# Swapping side chains on a nanobody against an SsgA family regulator

The starting design was a 119-residue nanobody (VHH) that could not be placed with confidence anywhere on its target, an SsgA family sporulation and cell division regulator from actinomycetes.

Target sequence: MSHEEEFGFAFEERYRPLLAVLGVRPSTCRLTLTDEVLRVRFGPWLVLSPRHNVTGAEPSGPFSPLKAIGVHVSLADGGLTFGSSTTQGVCICFRRSVSGSEPLGLLRHPALTVTVEDPARLIALLTSESRPACP

Starting nanobody: QVQLVESGGGLVQAGGSLRLSCAASGSTSNIKESGWYRQAPGKQRELVATILNSGSTYYADSVKGRFTISRDNAKNTVYLQMNSLKPEDTAVYYCRHLIREGSRSPAYWGQGTQVTVSS

Co-folded model of the target and the binder:
């Protein structure tokens, strides 16, 4: 019945060489969404969360390259960014903070911003669980 | 206190066109995404089209090239222009807005409007 939905990342060509040094290429970046799981691979970085842990998603951007390209953690709110472009992305919010910015799992992040292709589709899928509720 | 009212549904012959409207009232100043979903009898509700506040759009493959989503910010109204309608498009169509309210962005749904495409 349910199949996974996959999203590639949108890459700006001028940042591809820098991102490639980090192991971040179009072939190593993918967001996968199933009924049970959100899985985000960004080169060697991985964030894994139950789907029910997602509390919202919003459009985000544009971004400063210094704050978006690569892997960034906000000191203000702890949000994590996986950025491959500066024009637009999706900020995904979590009920329980997630790990994935370092290998030990010591840093926890309440939100993850991803510069995926098709941001409108991702937001619609992540927020579609809110239905006309009239039992 | 947001209310969504769909209109523009009805009965139309195959190949025809309809334009659905979704007028929003209440606290609508921070709409992040607007969309149309549909549900045919005995089937799960499916995403038809969405539009972000930036203007970026998405269309389901089954409607791409035939349907167009747009919005009129002055009227707080989102539209779905449905051309080249097929019997398979028969469903109840629901409008949805994602609206930022403080730290949360709840989804608001309309009551639905019936579209019936006869051969």
């Amino acid at each position: 019945m349910s199949h996974e939905e996959e999203f590639g990342f949108a890459f700006e060509e001028r940042y591809r060489p820098l991102l490639a040094v980090l192991g971040v290429r179009p072939s190593t970046c993918r967001l996968t969404l199933t009924d049970e799981v959100l899985r985000v691979r960004f080169g060697p970085w991985l964030v894994l969360s139950p789907r029910h842990n997602v509390t919202g998603a919003e459009p985000s951007g544009p971004f400063s390259p210094l704050k978006a390209i690569g892997v960034h953690v906000s000191l203000a709110d702890g949000g994590l960014t996986f950025g491959s472009s500066t024009t637009q992305g999706v900020c995904i919010c979590f009920r329980r903070s997630v790990s994935g910015s370092e290998p030990l799992g010591l840093l926890r992040h309440p939100a993850l911003t991803v510069t995926v292709e098709d941001p409108a589709r991702l937001i619609a899928l992540l927020t579609s669980e809110s239905r006309p509720a009239c039992p | 206190q947001v209310q969504l009212v769909e209109s523009g549904g009805g009965l139309v012959q195959a190949g025809g066109s309809l334009r659905l409207s979704c007028a929003a009232s209440g606290s609508t100043s921070n709409i992040k995404e607007s969309g149309w979903y549909r549900q045919a009898p005995g089937k799960q509700r499916e995403l038809v089209a969405t539009i972000l506040n930036s203007g970026s759009t998405y269309y389901a493959d089954s409607v791409k090239g035939r349907f167009t989503i747009s919005r009129d910010n002055a009227k707080n109204t989102v539209y779905l222009q449905m051309n080249s309608l097929k019997p398979e498009d028969t469903a109840v169509y629901y409008c949805r807005h994602l609206i930022r309210e403080g730290s949360r962005s709840p989804a608001y749904w309309g009551q639905g409007t019936q579209v019936t495409v006869s051969s």

All structures and effects here came from computation, and none from experiment. Residues are numbered sequentially along each chain, without an antibody numbering scheme. Each mutant was built on, and compared with, the best design up to that point, called the incumbent.

## 1. Y58E

This swap replaced Tyr58 in the binder's CDR2 with glutamate. With the starting pose uncertain, the tyrosine had no assignable partners. The Y58E mutant seemed, by prediction, to bind less strongly than the incumbent. Its pose was also uncertain, so contacts could not explain the cost of trading a ring for a negative charge.

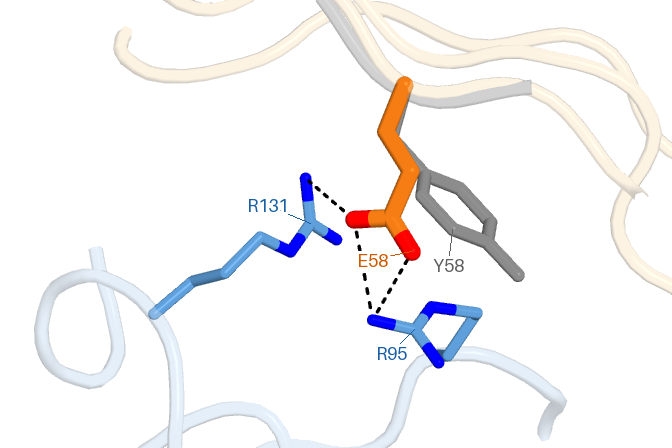
Y58E near target Arg95 and Arg131, with the old binder laid onto the new pose, the old side chain in gray, the new one in orange and target residues in blue. The close-ups each come from a single predicted structure, whose polar contacts are dashed; some don't hold up in repeat predictions, and the text doesn't count them.

## 2. N53L

Binder Asn53, also in CDR2 and without known partners, became leucine, which is similar in size but nonpolar. The swap lowered the predicted affinity. No reliable binding mode emerged to suggest why, and the starting design stayed.

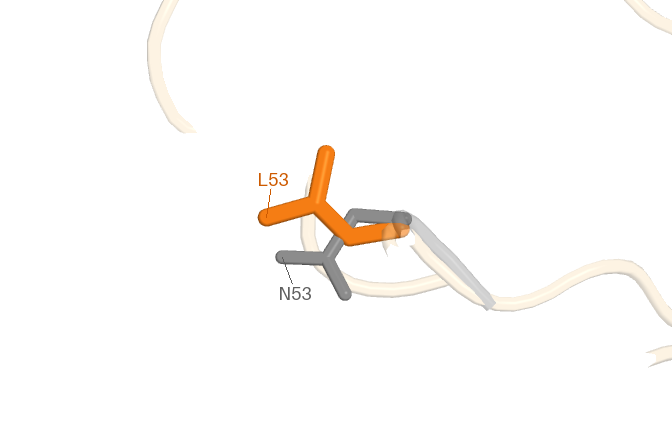
N53L, with the old binder laid onto the new pose and no target residue close enough to draw.

## 3. S56Y

The binder's small Ser56, another CDR2 residue with no assignable contacts, became tyrosine. With S56Y in place, the binder was predicted to outperform the incumbent, and the swap was kept.

A defined pose now appeared, with Tyr56 resting against the target's loop residue Gln88 and helix residue Pro119. Aromatic rings often pack well on proline, and the added surface probably gave CDR2 a foothold.

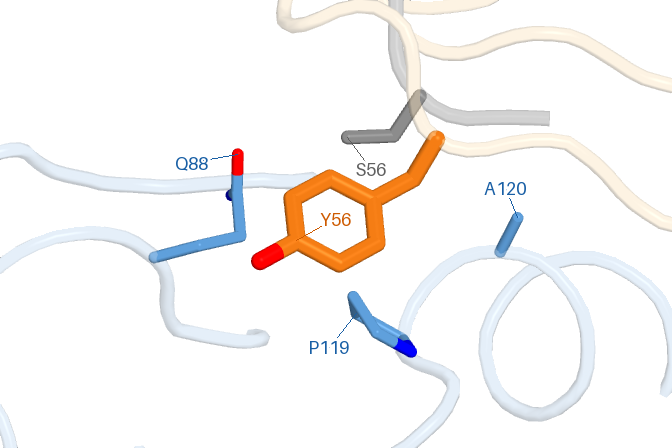
S56Y with target Gln88, Pro119 and Ala120.

## 4. Y56Q + L98W

Binder Tyr56, which lay against target Gln88 and Pro119, became glutamine. In CDR3, Leu98, which only grazed target Ala57, Ile123 and Thr127, became tryptophan. This mutant appeared in the modelling to bind less strongly than the incumbent and was dropped.

The pose became uncertain again. Removing the ring at position 56 may have cost the foothold, but this comparison could not separate the two swaps.

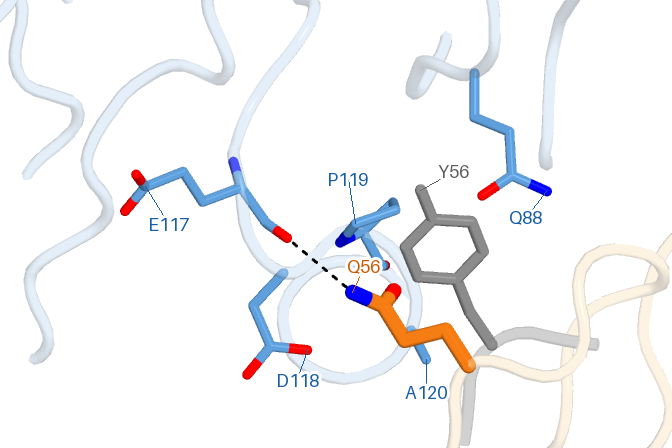
Y56Q with target Gln88 and Glu117 through Ala120.

## 5. E33A + L98W

Glu33 in the binder's CDR1, in marginal contact with target Ile123, became alanine. Binder Leu98, still skimming target Ala57, Ile123 and Thr127, became tryptophan. Through this pair of swaps the computed affinity rose, and both were carried forward.

The pose shifted. Ala33 settled against target Pro59, while Trp98 hydrogen-bonded to the backbone of target Ala57 and packed against Glu58, Pro59, Ile123 and Thr127. Binder Tyr37 gained a hydrogen bond to target Thr127, and binder Ser105 gained a backbone hydrogen bond to target Glu58 and contact with Pro59. A salt bridge from binder Arg100 to target Glu58 was lost.

The large indole plausibly bridged the target's strand and helix while offering a hydrogen bond donor that leucine lacks. Alanine may have made room and removed an awkward charge, though this result alone could not divide the credit.

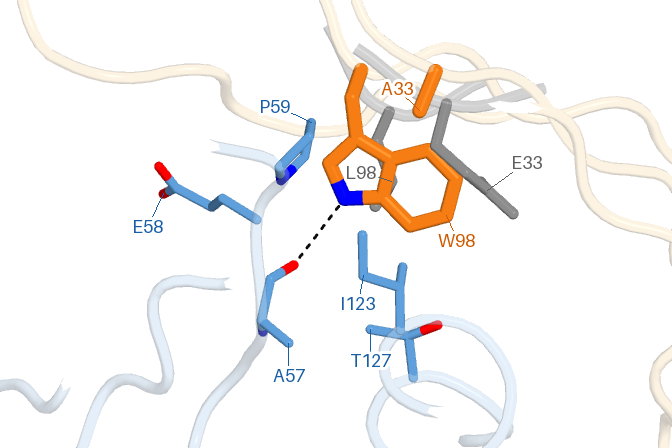
L98W and E33A with target Ala57, Glu58, Pro59, Ile123 and Thr127.

## 6. S54K + W98T

Binder Ser54, hydrogen-bonded to target Gln88, became lysine, and Trp98, spanning the target's strand and helix, became threonine. With S54K + W98T in place, the binder fell far below the incumbent in predicted binding.

It no longer had a dependable pose. Threonine was probably too small to replace the indole, although the lysine could also have contributed.

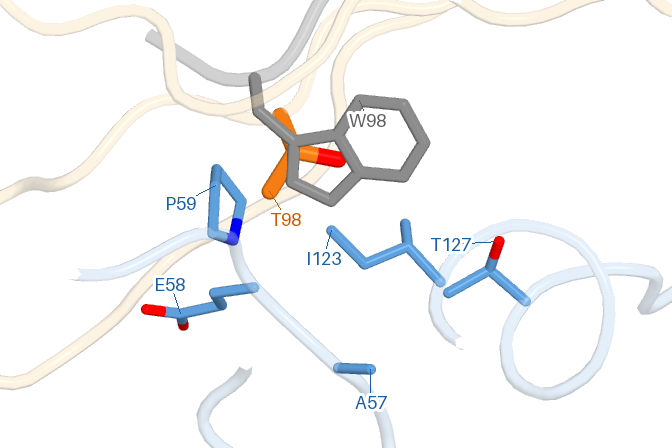
W98T laid onto the earlier design's pose, with target Ala57, Glu58, Pro59, Ile123 and Thr127.

## 7. N53E + Y56R

Binder Asn53, which brushed target Gln88, became glutamate, and Tyr56, against target Gln88 and Pro119, became arginine. The mutant seemed to bind less strongly than the incumbent in the calculation.

Glu53 found no consistent partner. Arg56 hydrogen-bonded to the backbone of target Glu117, but the tyrosine's packing disappeared, as did contact between binder Leu52 and target Ile123. The new bond may not have repaid the lost packing and the introduction of charged side chains.

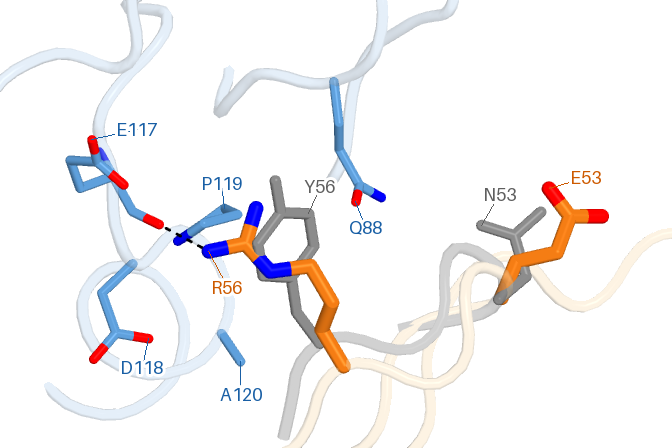
Y56R and N53E with target Gln88 and Glu117 through Ala120.

## 8. K32A + W98N

Lys32 in the binder's CDR1, which leaned on target Pro59, became alanine, and the bridging Trp98 became asparagine. These swaps reduced the expected affinity.

Ala32 still reached target Pro59, but Asn98 kept only Pro59 among the tryptophan's partners. Binder Tyr37 moved its hydrogen bond from target Thr127 to the backbone of Ala124, and binder Trp109 came against Thr127. Binder Tyr58 lost contact with target Ala124, and binder Arg96 lost its bond to the Thr127 backbone. This rearrangement pointed to the missing indole as the likelier cause, without isolating it.

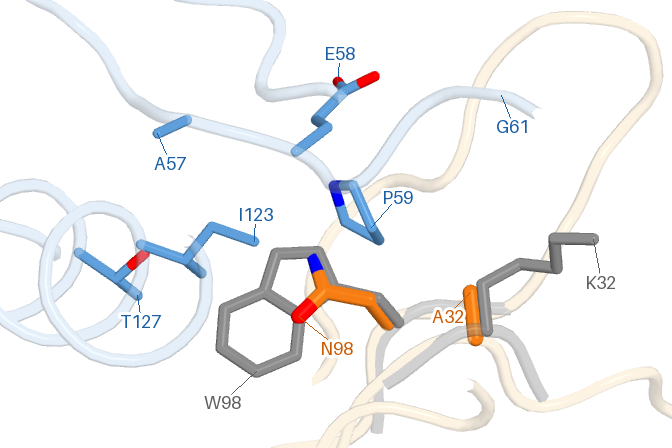
W98N and K32A with target Ala57, Glu58, Pro59, Gly61, Ile123 and Thr127.

## 9. S105Q

Ser105 in the binder's CDR3, which touched target Pro59 and bonded to Glu58 through its own backbone, became glutamine. Carrying S105Q, the binder was predicted to underperform the incumbent by a wide margin.

No trustworthy pose remained. Glutamine has the same backbone groups as serine, so the likely problem was a longer side chain keeping the loop from lying close to the strand.

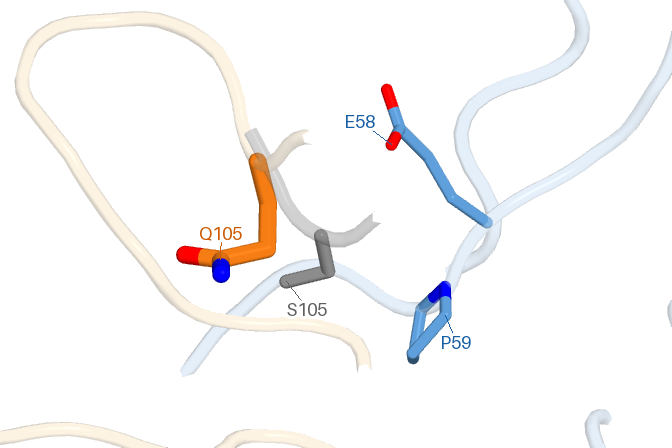
S105Q with target Glu58 and Pro59.

## 10. R96T + S105D

Binder Arg96 in CDR3, hydrogen-bonded to the backbone of target Thr127, became threonine, and Ser105, beside target Glu58 and Pro59, became aspartate. Modelling suggested that this mutant bound far less strongly than the incumbent.

Its placement was unresolved. Aspartate may have repelled target Glu58, and losing the arginine may have added to the damage.

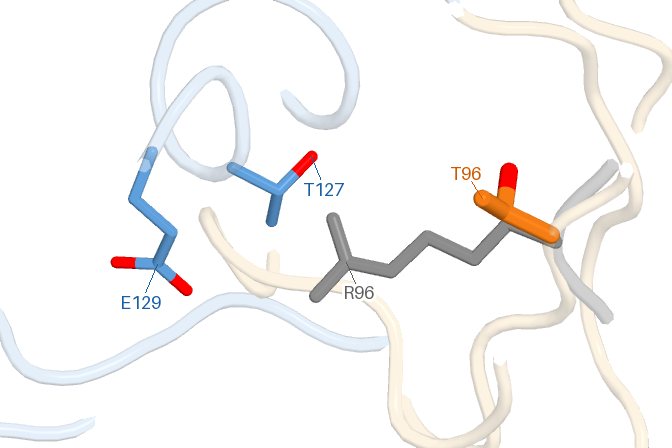
R96T laid onto the earlier design's pose, with target Thr127 and Glu129.

## 11. S54E

Binder Ser54, the CDR2 hydrogen bond partner of target Gln88, became glutamate. Predicted affinity held about steady through this swap, and the incumbent stayed.

Glu54 made only glancing contact with target Thr87 and Gln88. The serine's bond thus appeared dispensable, perhaps because this position lay at the rim, where a charge could remain in water.

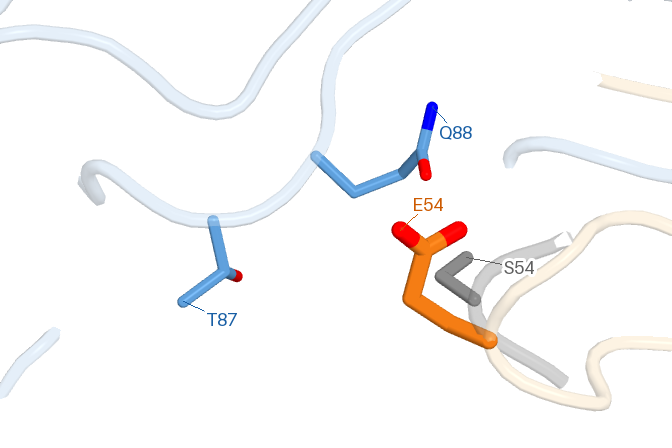
S54E with target Thr87 and Gln88.

## 12. Y58T

Binder Tyr58, which lay along Ala120, Arg121 and Ala124 of the target helix, became threonine. With Y58T in place, computed binding fell far short of the incumbent's.

The binder could no longer be placed reliably. Alanines leave a low, nonpolar patch on a helix, which a broad ring can cover and a short, branched threonine probably could not.

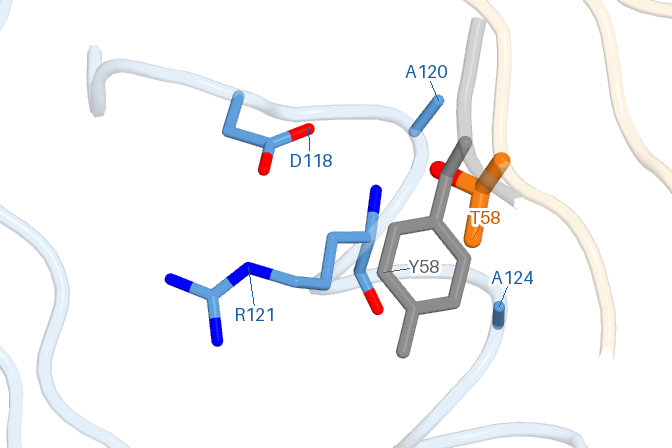
Y58T with target Asp118, Ala120, Arg121 and Ala124.

## 13. S54D + S105R

Binder Ser54, bonded to target Gln88, became aspartate, and Ser105, against target Glu58 and Pro59, became arginine. By prediction, the mutant bound far more weakly than the incumbent.

It lacked a settled pose. Since position 54 had tolerated glutamate and position 105 had rejected glutamine, the arginine was the stronger suspect. Its bulk may have outweighed any attraction to target Glu58.

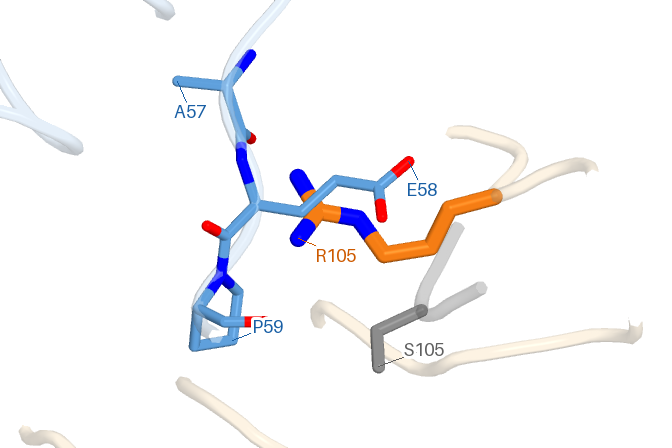
S105R laid onto the earlier design's pose, with target Ala57, Glu58 and Pro59.

## 14. Y56Q

Binder Tyr56, still against target Gln88 and Pro119, became glutamine, this time alongside Ala33 and Trp98. The swap raised the predicted affinity, and the mutant became the incumbent.

Gln56 hydrogen-bonded to the backbones of target Glu117 and Ala120 and packed against Asp118, Pro119 and Ala120. Binder Asn53 gained a hydrogen bond to target Gln88. Meanwhile, binder Leu52 lost contact with target Gln88 and Ile123, and binder Arg96 lost its bond to target Thr127. An amide can both donate and accept hydrogen bonds, which likely suited the exposed backbone at the start of the helix.

This design differed from mutant 4 only in having alanine instead of glutamate at position 33. That isolated E33A as beneficial in this background, possibly because it removed bulk and negative charge near target Glu58 and Pro59.

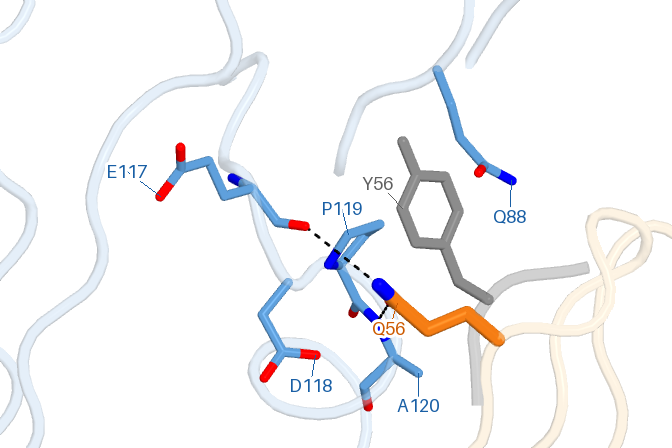
Y56Q with target Gln88, Glu117, Asp118, Pro119 and Ala120.

## 15. R104H

Arg104 in the binder's CDR3, which lay against target Glu58 and formed a salt bridge with it, became histidine. With R104H, the binder was expected to underperform the incumbent.

His104 scarcely reached target Glu58. Being shorter and mostly uncharged at neutral pH, it presumably could not replace the salt bridge.

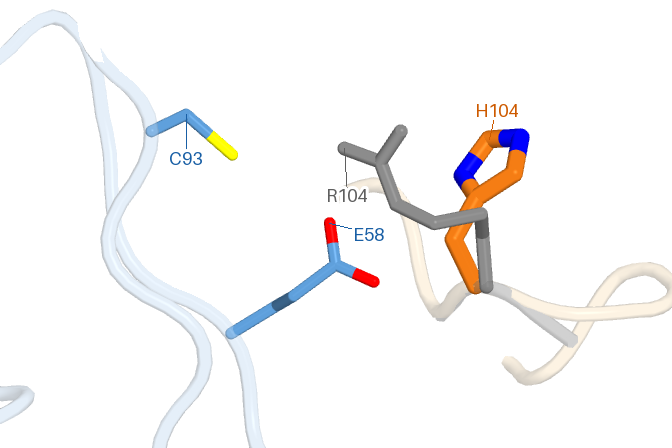
R104H with target Glu58 and Cys93.

## 16. Q56V + R96T

Binder Gln56, bonded to the backbones of target Glu117 and Ala120, became valine, and Arg96, now just brushing target Thr127, became threonine. The mutant appeared to bind far less strongly than the incumbent in the prediction.

Neither new residue held a target contact, and binder Asn53 and Ser54 both lost their bonds to target Gln88. Binder Tyr37 shifted its hydrogen bond from target Thr127 to the Ala124 backbone, while it and binder Trp109 packed against Thr127. Valine's side chain cannot hydrogen-bond, which may have loosened CDR2, but R96T could have shared the blame.

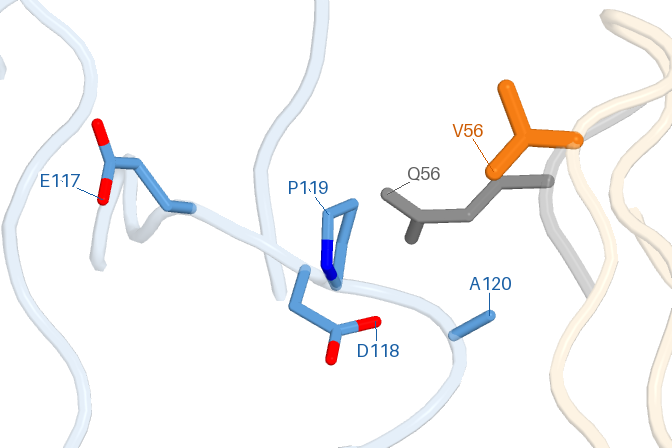
Q56V with target Glu117, Asp118, Pro119 and Ala120.

## 17. R96F

Binder Arg96, with its faint contact to target Thr127, became phenylalanine. Computed affinity dropped sharply with this swap.

The pose became uncertain, which the arginine's slight contact did not explain. It may have supported the shape of CDR3, or the rigid ring may have crowded its neighbours.

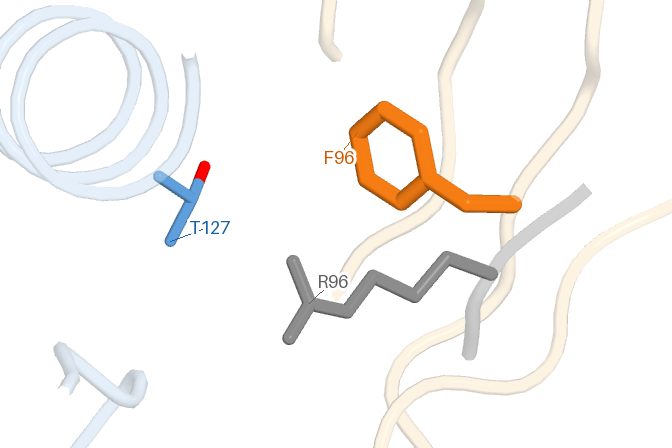
R96F with target Thr127.

## What the predictions favored

The best design overall was mutant 14, carrying E33A + S56Q + L98W relative to the start. It was predicted to bind far better than the starting nanobody, with moderate confidence in its interface.

Final sequence: QVQLVESGGGLVQAGGSLRLSCAASGSTSNIKASGWYRQAPGKQRELVATILNSGQTYYADSVKGRFTISRDNAKNTVYLQMNSLKPEDTAVYYCRHWIREGSRSPAYWGQGTQVTVSS

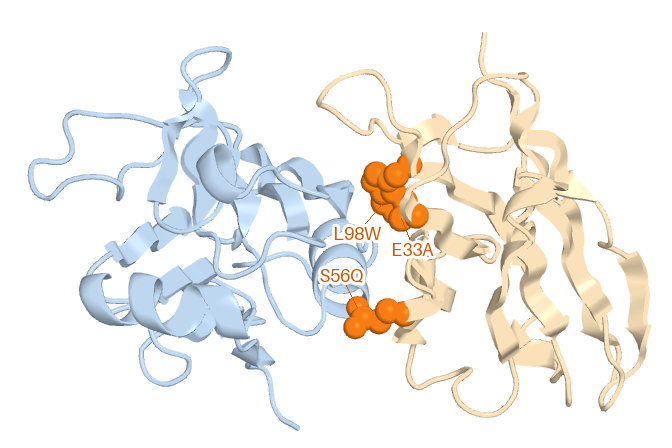
The whole final complex, with the target in pale blue, the binder in pale orange and side chains that differ from the start as orange spheres.

The predictions favored a binder that covered both the target's Ala57 to Pro59 strand and its Pro119 to Thr127 helix, with a large tryptophan at binder position 98 spanning them. On the strand side, they preferred a small alanine at 33, a compact serine at 105 and an arginine at 104 to pair with target Glu58. On the helix side, they preferred an aromatic tyrosine at 58 and, once Ala33 and Trp98 were present, a glutamine at 56 to bond with the target backbone.

Binder Tyr37, Leu47 and Leu52 also met the helix, and Lys32 met target Pro59, though none was tested alone. Binder Asn53 and Ser54 bonded to target Gln88, with position 54 tolerating glutamate.

The predictions argued against keeping glutamate at binder position 33, enlarging 105, replacing the rings at 58 or 98 with small polar groups, or giving up the salt bridge at 104. They also favored retaining Arg96, however little of the target it appeared to touch.